# Nanobody variants against ribosomal protein eL31

The target was eL31, a protein of the large ribosomal subunit, from percomorph fishes. The site combined a helical face rich in lysine and arginine, the loop following it, a stretch near the N-terminus and a loop farther along the chain. All structures and binding outcomes here were computed predictions, and none was measured experimentally.

Target sequence: MAPTKKGEKKKGRSAINEVVTREYTINVHKRIHGVGFKKRAPRAIKEIRKFAVKEMGTPDVRIDTRLNKAVWSKGVRNVPYRIRVRLSRKRNEDEDSPNKLYTLVTYVPVTTCKGLQTVNVDEN

Starting nanobody: EVQLVESGGGVVQPGGSLRLSCAASGSMSIFLGLYWYRQAAGIERELIATIIGETHTQYVDSVKGRFTISRDNSENTMYLQMNSLRAEDTGLYYCAAVRVYTYGSITYWGQGTLVTVSS

Predicted starting complex, target first:
Amino acid sequence: MAPTKKGEKKKGRSAINEVVTREYTINVHKRIHGVGFKKRAPRAIKEIRKFAVKEMGTPDVRIDTRLNKAVWSKGVRNVPYRIRVRLSRKRNEDEDSPNKLYTLVTYVPVTTCKGLQTVNVDEN
Amino acid sequence: EVQLVESGGGVVQPGGSLRLSCAASGSMSIFLGLYWYRQAAGIERELIATIIGETHTQYVDSVKGRFTISRDNSENTMYLQMNSLRAEDTGLYYCAAVRVYTYGSITYWGQGTLVTVSS
């Protein structure tokens, strides 16, 4: 199960120590339902981080600056309804770190999330 | 602030069982994910089991079906039940926990407990 997966679904089980990249659409609106207006953008970031921990299984999750900006772009109240993200489980190059893997969550700018499915991505 | 302490390691024969414990110095309920890692001599530390939330568990293939991760928030303790142990399971076992905040996360690590499956 190399980083260069051709969309093979036979590895439906988590290969939790493997480098992998997948794209997801996150329903942010559902995940922040009922959250007070002043807390929506911060909570959306927290919920995205929780999503990444759950989907990728690594404790070390890093949110790319562009994703953070996309969530906050219309102020604290007006978070995107859905957001397309790329979750990349990567090898940590810091040899002193006890975490050998981390997950990078990046923003995928799209005109619409409609019809987009979770897909494996071949990333350099 | 929060400290994790592993216990339950020791020497065991192949085919035997051990139960490792990871006790938290504070409330374990604040952690989204709990983890067991192991490190054999000369090998980098590897993640072998996760529990996310209360019941969402995952394992590497080499331990699947033999090891079971669980958490008990009332005792502030996570467990790893290890059955059908093999020589290749020898190593230092670490627990870890992640707490997710709005703008980041913190991973807490134990100091490790030694498991020897020998001979």

Numbering is sequential along each chain and follows no antibody scheme. Residues belong to the nanobody unless marked as the target's. Each variant was made from the parent, meaning the best design up to that point.

## CDR1 and CDR3 at the helix and its adjoining loop

In CDR1, Y35 rested against target loop residues T58 and P59. With Y35→I, predicted affinity was far lower. No reliable bound arrangement emerged, perhaps because a short, branched side chain could not replace the broad face of the ring.

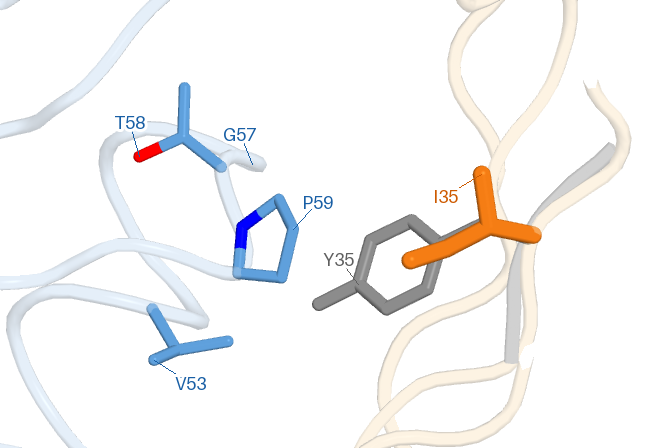
Y35→I is shown with the old side chain in gray, the new one in orange and target V53, G57, T58 and P59 in blue. These views use one predicted model apiece and draw its polar contacts as dashes; the discussion ignores those that don't recur across predictions.

Y35→M offered the same two target residues a longer, flexible side chain. This variant was predicted to bind far more weakly and could not be placed with confidence. Hydrophobic character alone seemed insufficient here.

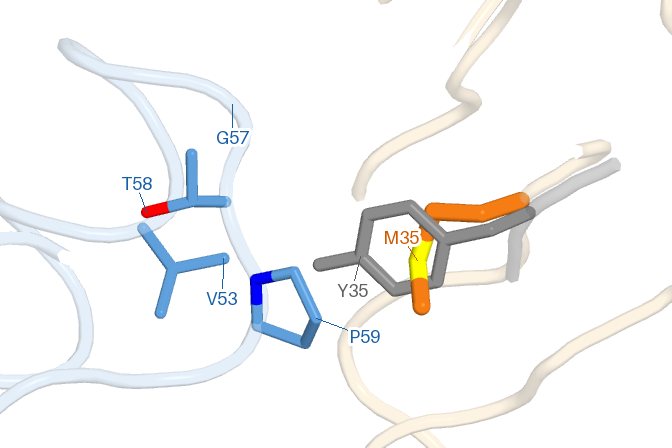
Y35→M is shown beside target V53, G57, T58 and P59.

In CDR3, V100→D and Y101→V came together. V100 had packed against target R49 and K50, while Y101 grazed target K46 and R49. The modelled interface deteriorated. D100 lay against target K46, V101 held no steady contact, and T102 left target P42, although Q58 gained a hydrogen bond to the backbone of target K54. The substitutions may have unseated CDR3, but their effects could not be separated.

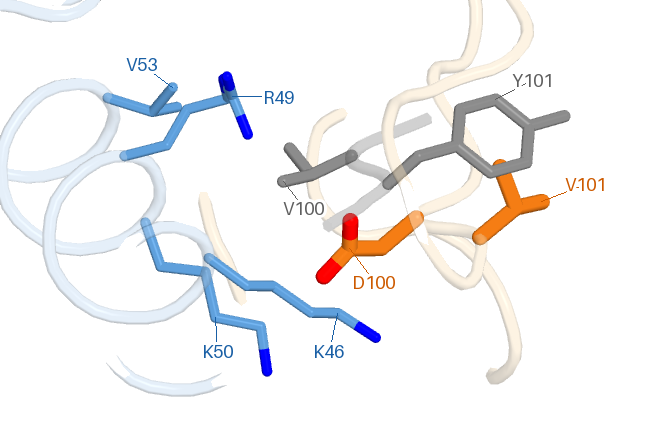
V100→D and Y101→V appear with target K46, R49, K50 and V53.

Y35→F removed the hydroxyl from the ring on target T58 and P59, and Y103→L replaced a CDR3 residue that brushed target P42, R49 and W72. Predicted affinity was essentially unchanged, and the parent was kept. F35 preserved both loop contacts, while L103 skimmed target R49. This suggested that position 35 needed the aromatic ring more than the hydroxyl.

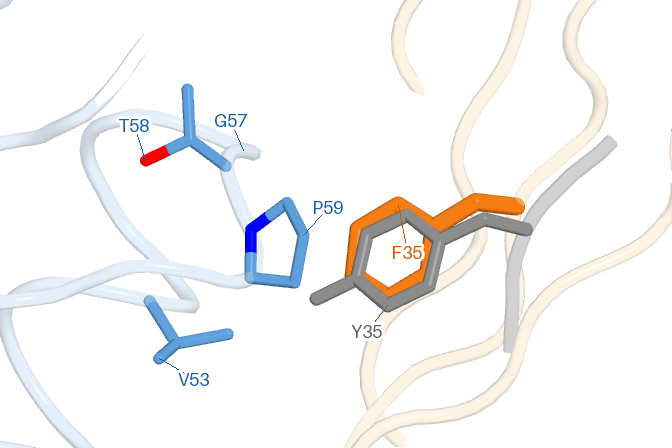
Y35→F is drawn with target V53, G57, T58 and P59.

The peripheral substitution Y103→L was then paired with T107→E, where threonine had rested on target P59. A large predicted loss followed, with no dependable bound structure. Since L103 had been tolerated alongside F35, glutamate was the likelier cause, possibly through burial of its charge or repulsion from target D60.

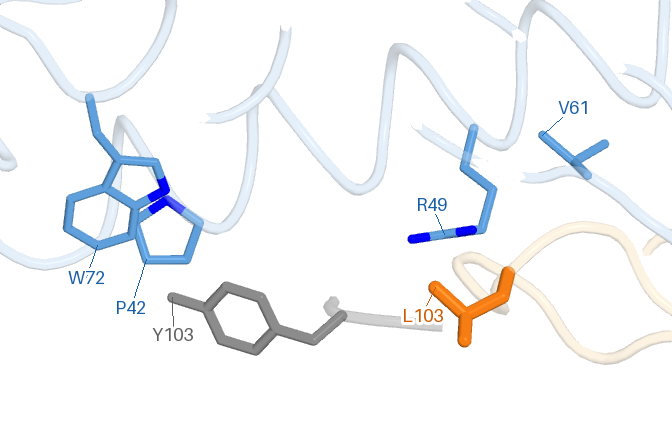
Y103→L, with the variant laid onto the parent's pose, is shown near target P42, R49, V61 and W72.

Back in CDR1, L32→S shortened a side chain lying on target helix residues K50 and V53. The variant was predicted to bind more weakly. Serine scarcely reached either residue, and a new contact between V60 and target N17 did not compensate. The likely cost was reduced nonpolar cover over the helix.

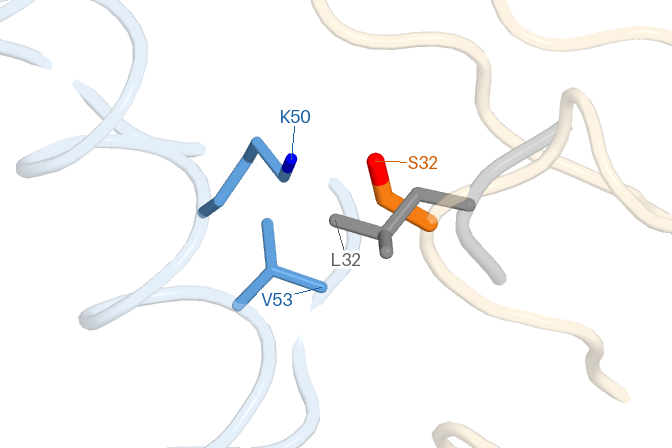
L32→S is shown opposite target K50 and V53.

T102→P and T107→I replaced CDR3 threonines that touched target P42 and P59, respectively. Predicted affinity was higher, and this variant became the parent. P102 packed against target P42 and K46 and made a backbone hydrogen bond to target R49, while I107 spanned target P59 and D60. Proline may have stiffened the loop in a useful shape, though isoleucine's added surface could also have contributed.

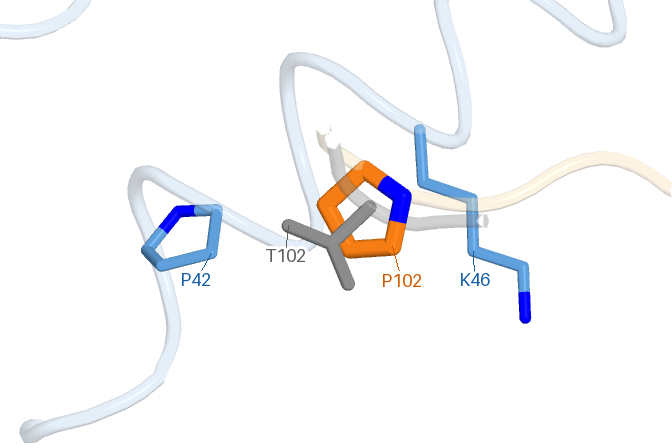
T102→P appears beside target P42 and K46.

## The central contacts and their flanks

V100→Y put a large ring where valine had fitted against target R49 and K50. The result was a predicted loss. Y100 contacted target R49 and V53 and hydrogen-bonded to the backbone of target P59, and H56 gained bonds to target R13 and K54. However, Y35 lost target T58, V98 lost target P59, and L47 lost its backbone bond to target N17. The extra bulk probably shifted the nanobody away from its established contacts.

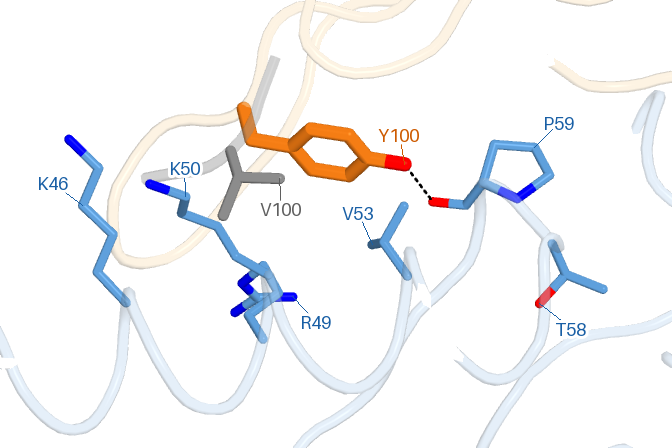
V100→Y is drawn among target K46, R49, K50, V53, T58 and P59.

Q58→N shortened a CDR2 residue on target I16, while I107→T restored threonine where isoleucine had covered target P59 and D60. Predicted binding stayed about level, so neither was carried forward. N58 still met target I16, T107 kept only target P59, and S105 gained a hydrogen bond to that proline's backbone. Isoleucine therefore seemed dispensable, at least in this combination.

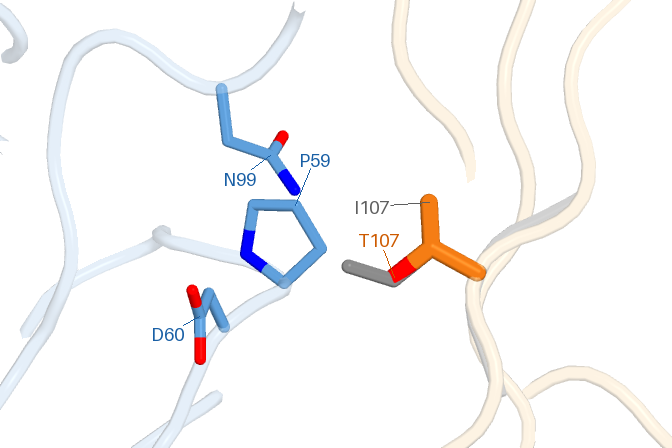
I107→T is shown with target P59, D60 and N99.

L32→Y enlarged the residue on target K50 and V53, and I107→V trimmed the one on target P59 and D60. The modelled interface improved, and both substitutions entered the parent. Y32 retained the helix contacts and V107 retained target P59. Elsewhere, H56 settled against target K54 and the Y101 backbone bonded to target R49. A ring may cover the hydrocarbon stem of lysine better than leucine does, but neither substitution was tested alone.

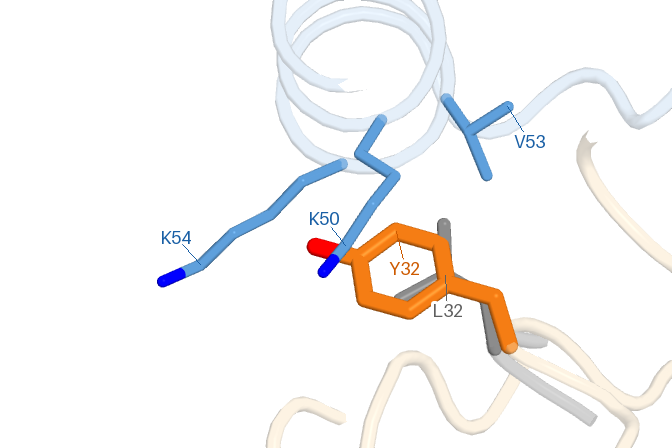
L32→Y appears with target K50, V53 and K54.

In this new parent, Y35→V replaced the ring on target T58 and P59 with a small branched group. Predicted affinity fell sharply, and the complex could not be modelled reliably. As with isoleucine and methionine, the probable deficit was a flat aromatic face, which generally packs well against proline.

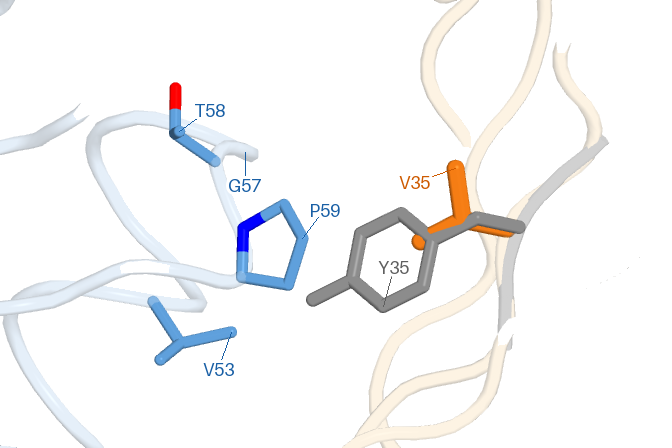
Y35→V is shown near target V53, G57, T58 and P59.

## CDR3 between target R49 and P59

S105→G removed a side chain that lightly touched target R49 and P59, and V107→I enlarged another resting on target P59. The pair was predicted to bind much more weakly. G105 only grazed target R49, while I107 reached target P59 and D60. These small contact changes did not explain the size of the loss. Because an earlier parent had carried I107, added loop flexibility from glycine was a plausible cause.

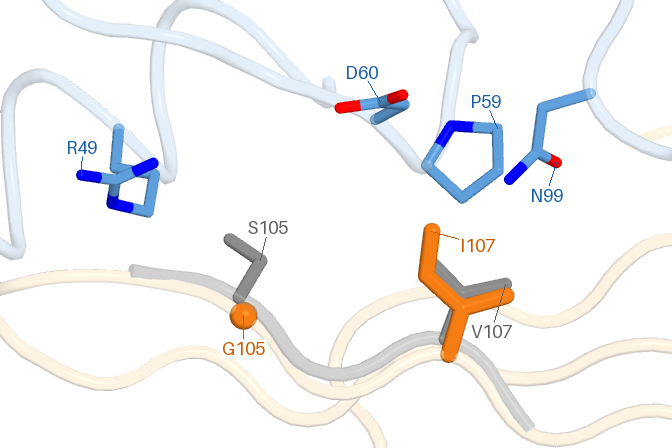
S105→G and V107→I are drawn with target R49, P59, D60 and N99.

V98→L lengthened a side chain on target P59, while S105→D put a charge where serine had skimmed target R49 and P59. Predicted affinity was lower. L98 reached target V53 as well as P59, and D105 formed a salt bridge with target R49. New hydrogen bonds joined Y32, Y37 and H56 to the target, but Y35 lost target T58, and the backbone bonds from L47 to target N17 and from Y101 to target R49 disappeared. The rearrangement apparently cost more than the new contacts returned.

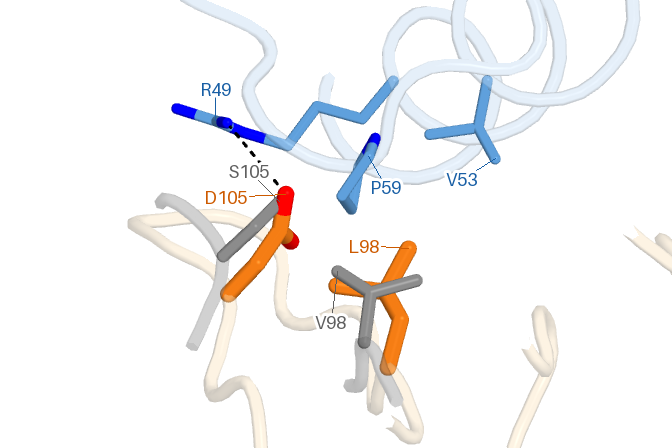
V98→L and S105→D appear beside target R49, V53 and P59.

V100→D, this time alone, replaced the valine lying on target R49 and K50. The modelled interface deteriorated severely, leaving no trustworthy placement. Although both target residues carry positive charges, position 100 probably faced their nonpolar stems, where a carboxylate would be costly to bury.

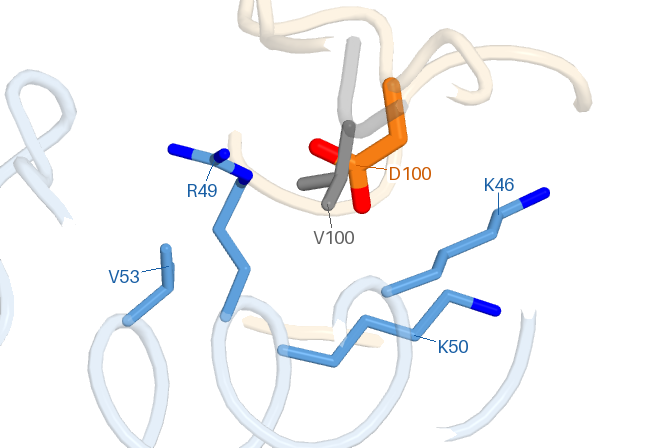
V100→D is shown with target K46, R49, K50 and V53.

Y103→D changed a residue in marginal contact with target R49, and V107→I accompanied it over target P59. There was no clear predicted gain or loss, and the parent stood. D103 remained marginal at target R49, while I107 added target D60. Both positions seemed to tolerate these residues, which strengthened the suspicion that glycine had caused the loss when paired with I107.

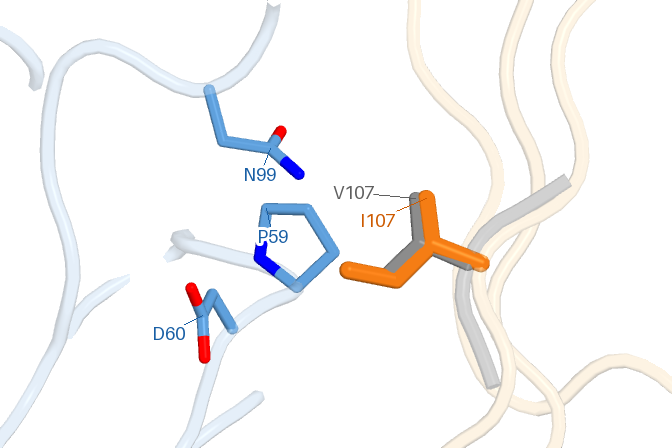
V107→I is drawn next to target P59, D60 and N99.

## Around the end of the target helix

In CDR2, H56→W enlarged the ring resting on target K54. Predicted affinity was about the same, and histidine was retained. W56 touched target R13 as well as K54, but I52 lost its contact with target V53, so one contact may have offset the other.

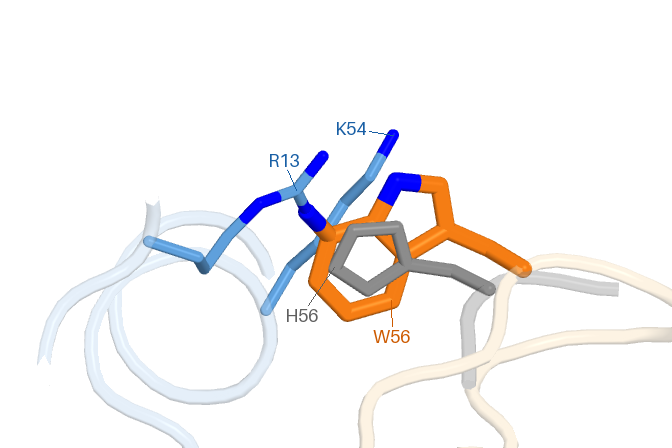
H56→W appears with target R13 and K54.

Y32→E replaced the ring on target K50 and V53 with an acid, and Y103→V altered the residue brushing target R49. This variant was predicted to bind more weakly. Both new residues kept the same partners, so the contacts gave no direct explanation. Given the tolerance seen at position 103, glutamate's poorer nonpolar packing was the more likely cause.

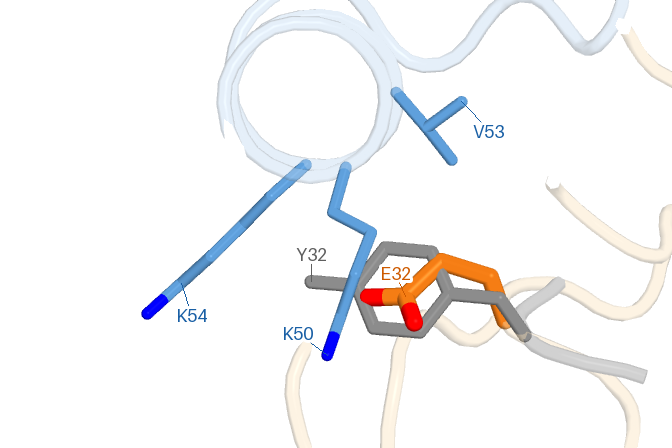
Y32→E is shown beside target K50, V53 and K54.

S105→N gave an amide to a position that had made only glancing contact with target R49 and P59. It brought a predicted gain and was kept. N105 hydrogen-bonded to the backbone of target P59. Asparagine plausibly reached that backbone more readily than serine, supplying a donor that the aspartate side chain lacks without the flexibility of glycine.

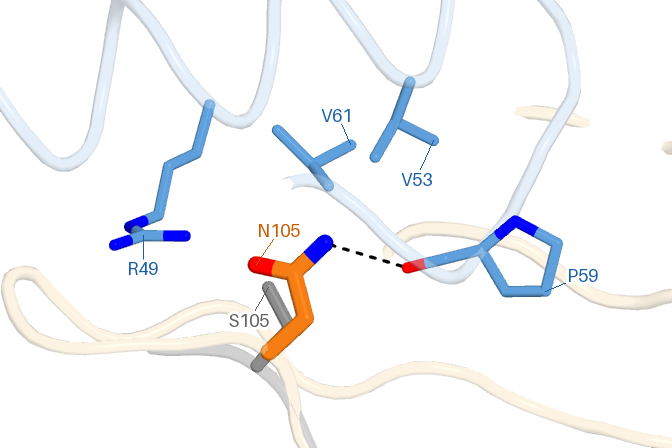
S105→N is drawn with target R49, V53, P59 and V61.

## The interface as a whole

The best design carried L32→Y, T102→P, S105→N and T107→V. Its predicted affinity was far higher than that of the starting nanobody, and its interface was modelled with confidence.

Final nanobody: EVQLVESGGGVVQPGGSLRLSCAASGSMSIFYGLYWYRQAAGIERELIATIIGETHTQYVDSVKGRFTISRDNSENTMYLQMNSLRAEDTGLYYCAAVRVYPYGNIVYWGQGTLVTVSS

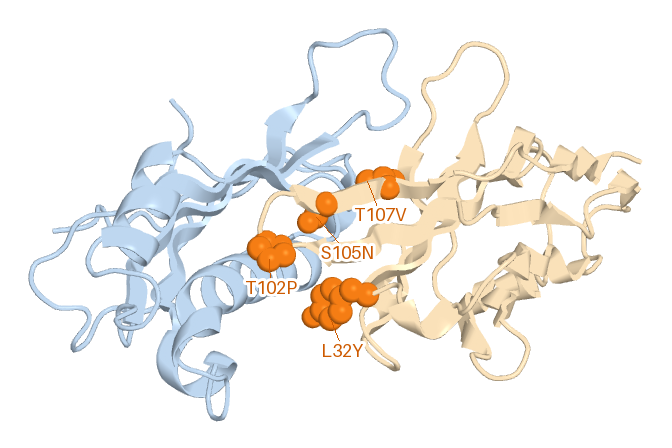
The final complex is shown with the target in pale blue, the nanobody in pale orange and the side chains that differ from the start as orange spheres.

The predictions favored close packing around target P59: an aromatic ring at position 35, valine at 98, an uncharged branched residue at 107, and asparagine at 105 to bond with the target backbone. Along the target helix, they favored a large hydrophobic or aromatic residue at 32 and a compact valine at 100. Tyrosine at 32 and proline at 102 belonged to the preferred combination, though each arrived with a second substitution. The backbones of residues 101 and 102 held target R49, whereas position 103 appeared permissive. At the flanks, I52 and H56 met target K54, L47, Q58 and V60 surrounded target I16, and W109 lay on target P98 and N99.

The predictions disfavored nonaromatic residues at 35, serine at 32, and either a bulky ring or an acid at 100. Paired substitutions also argued, less directly, against leucine at 98, glycine at 105, and acids at 32, 105 or 107. Despite its positive charge, this site was best served in the models by well-fitted nonpolar surfaces and backbone hydrogen bonds.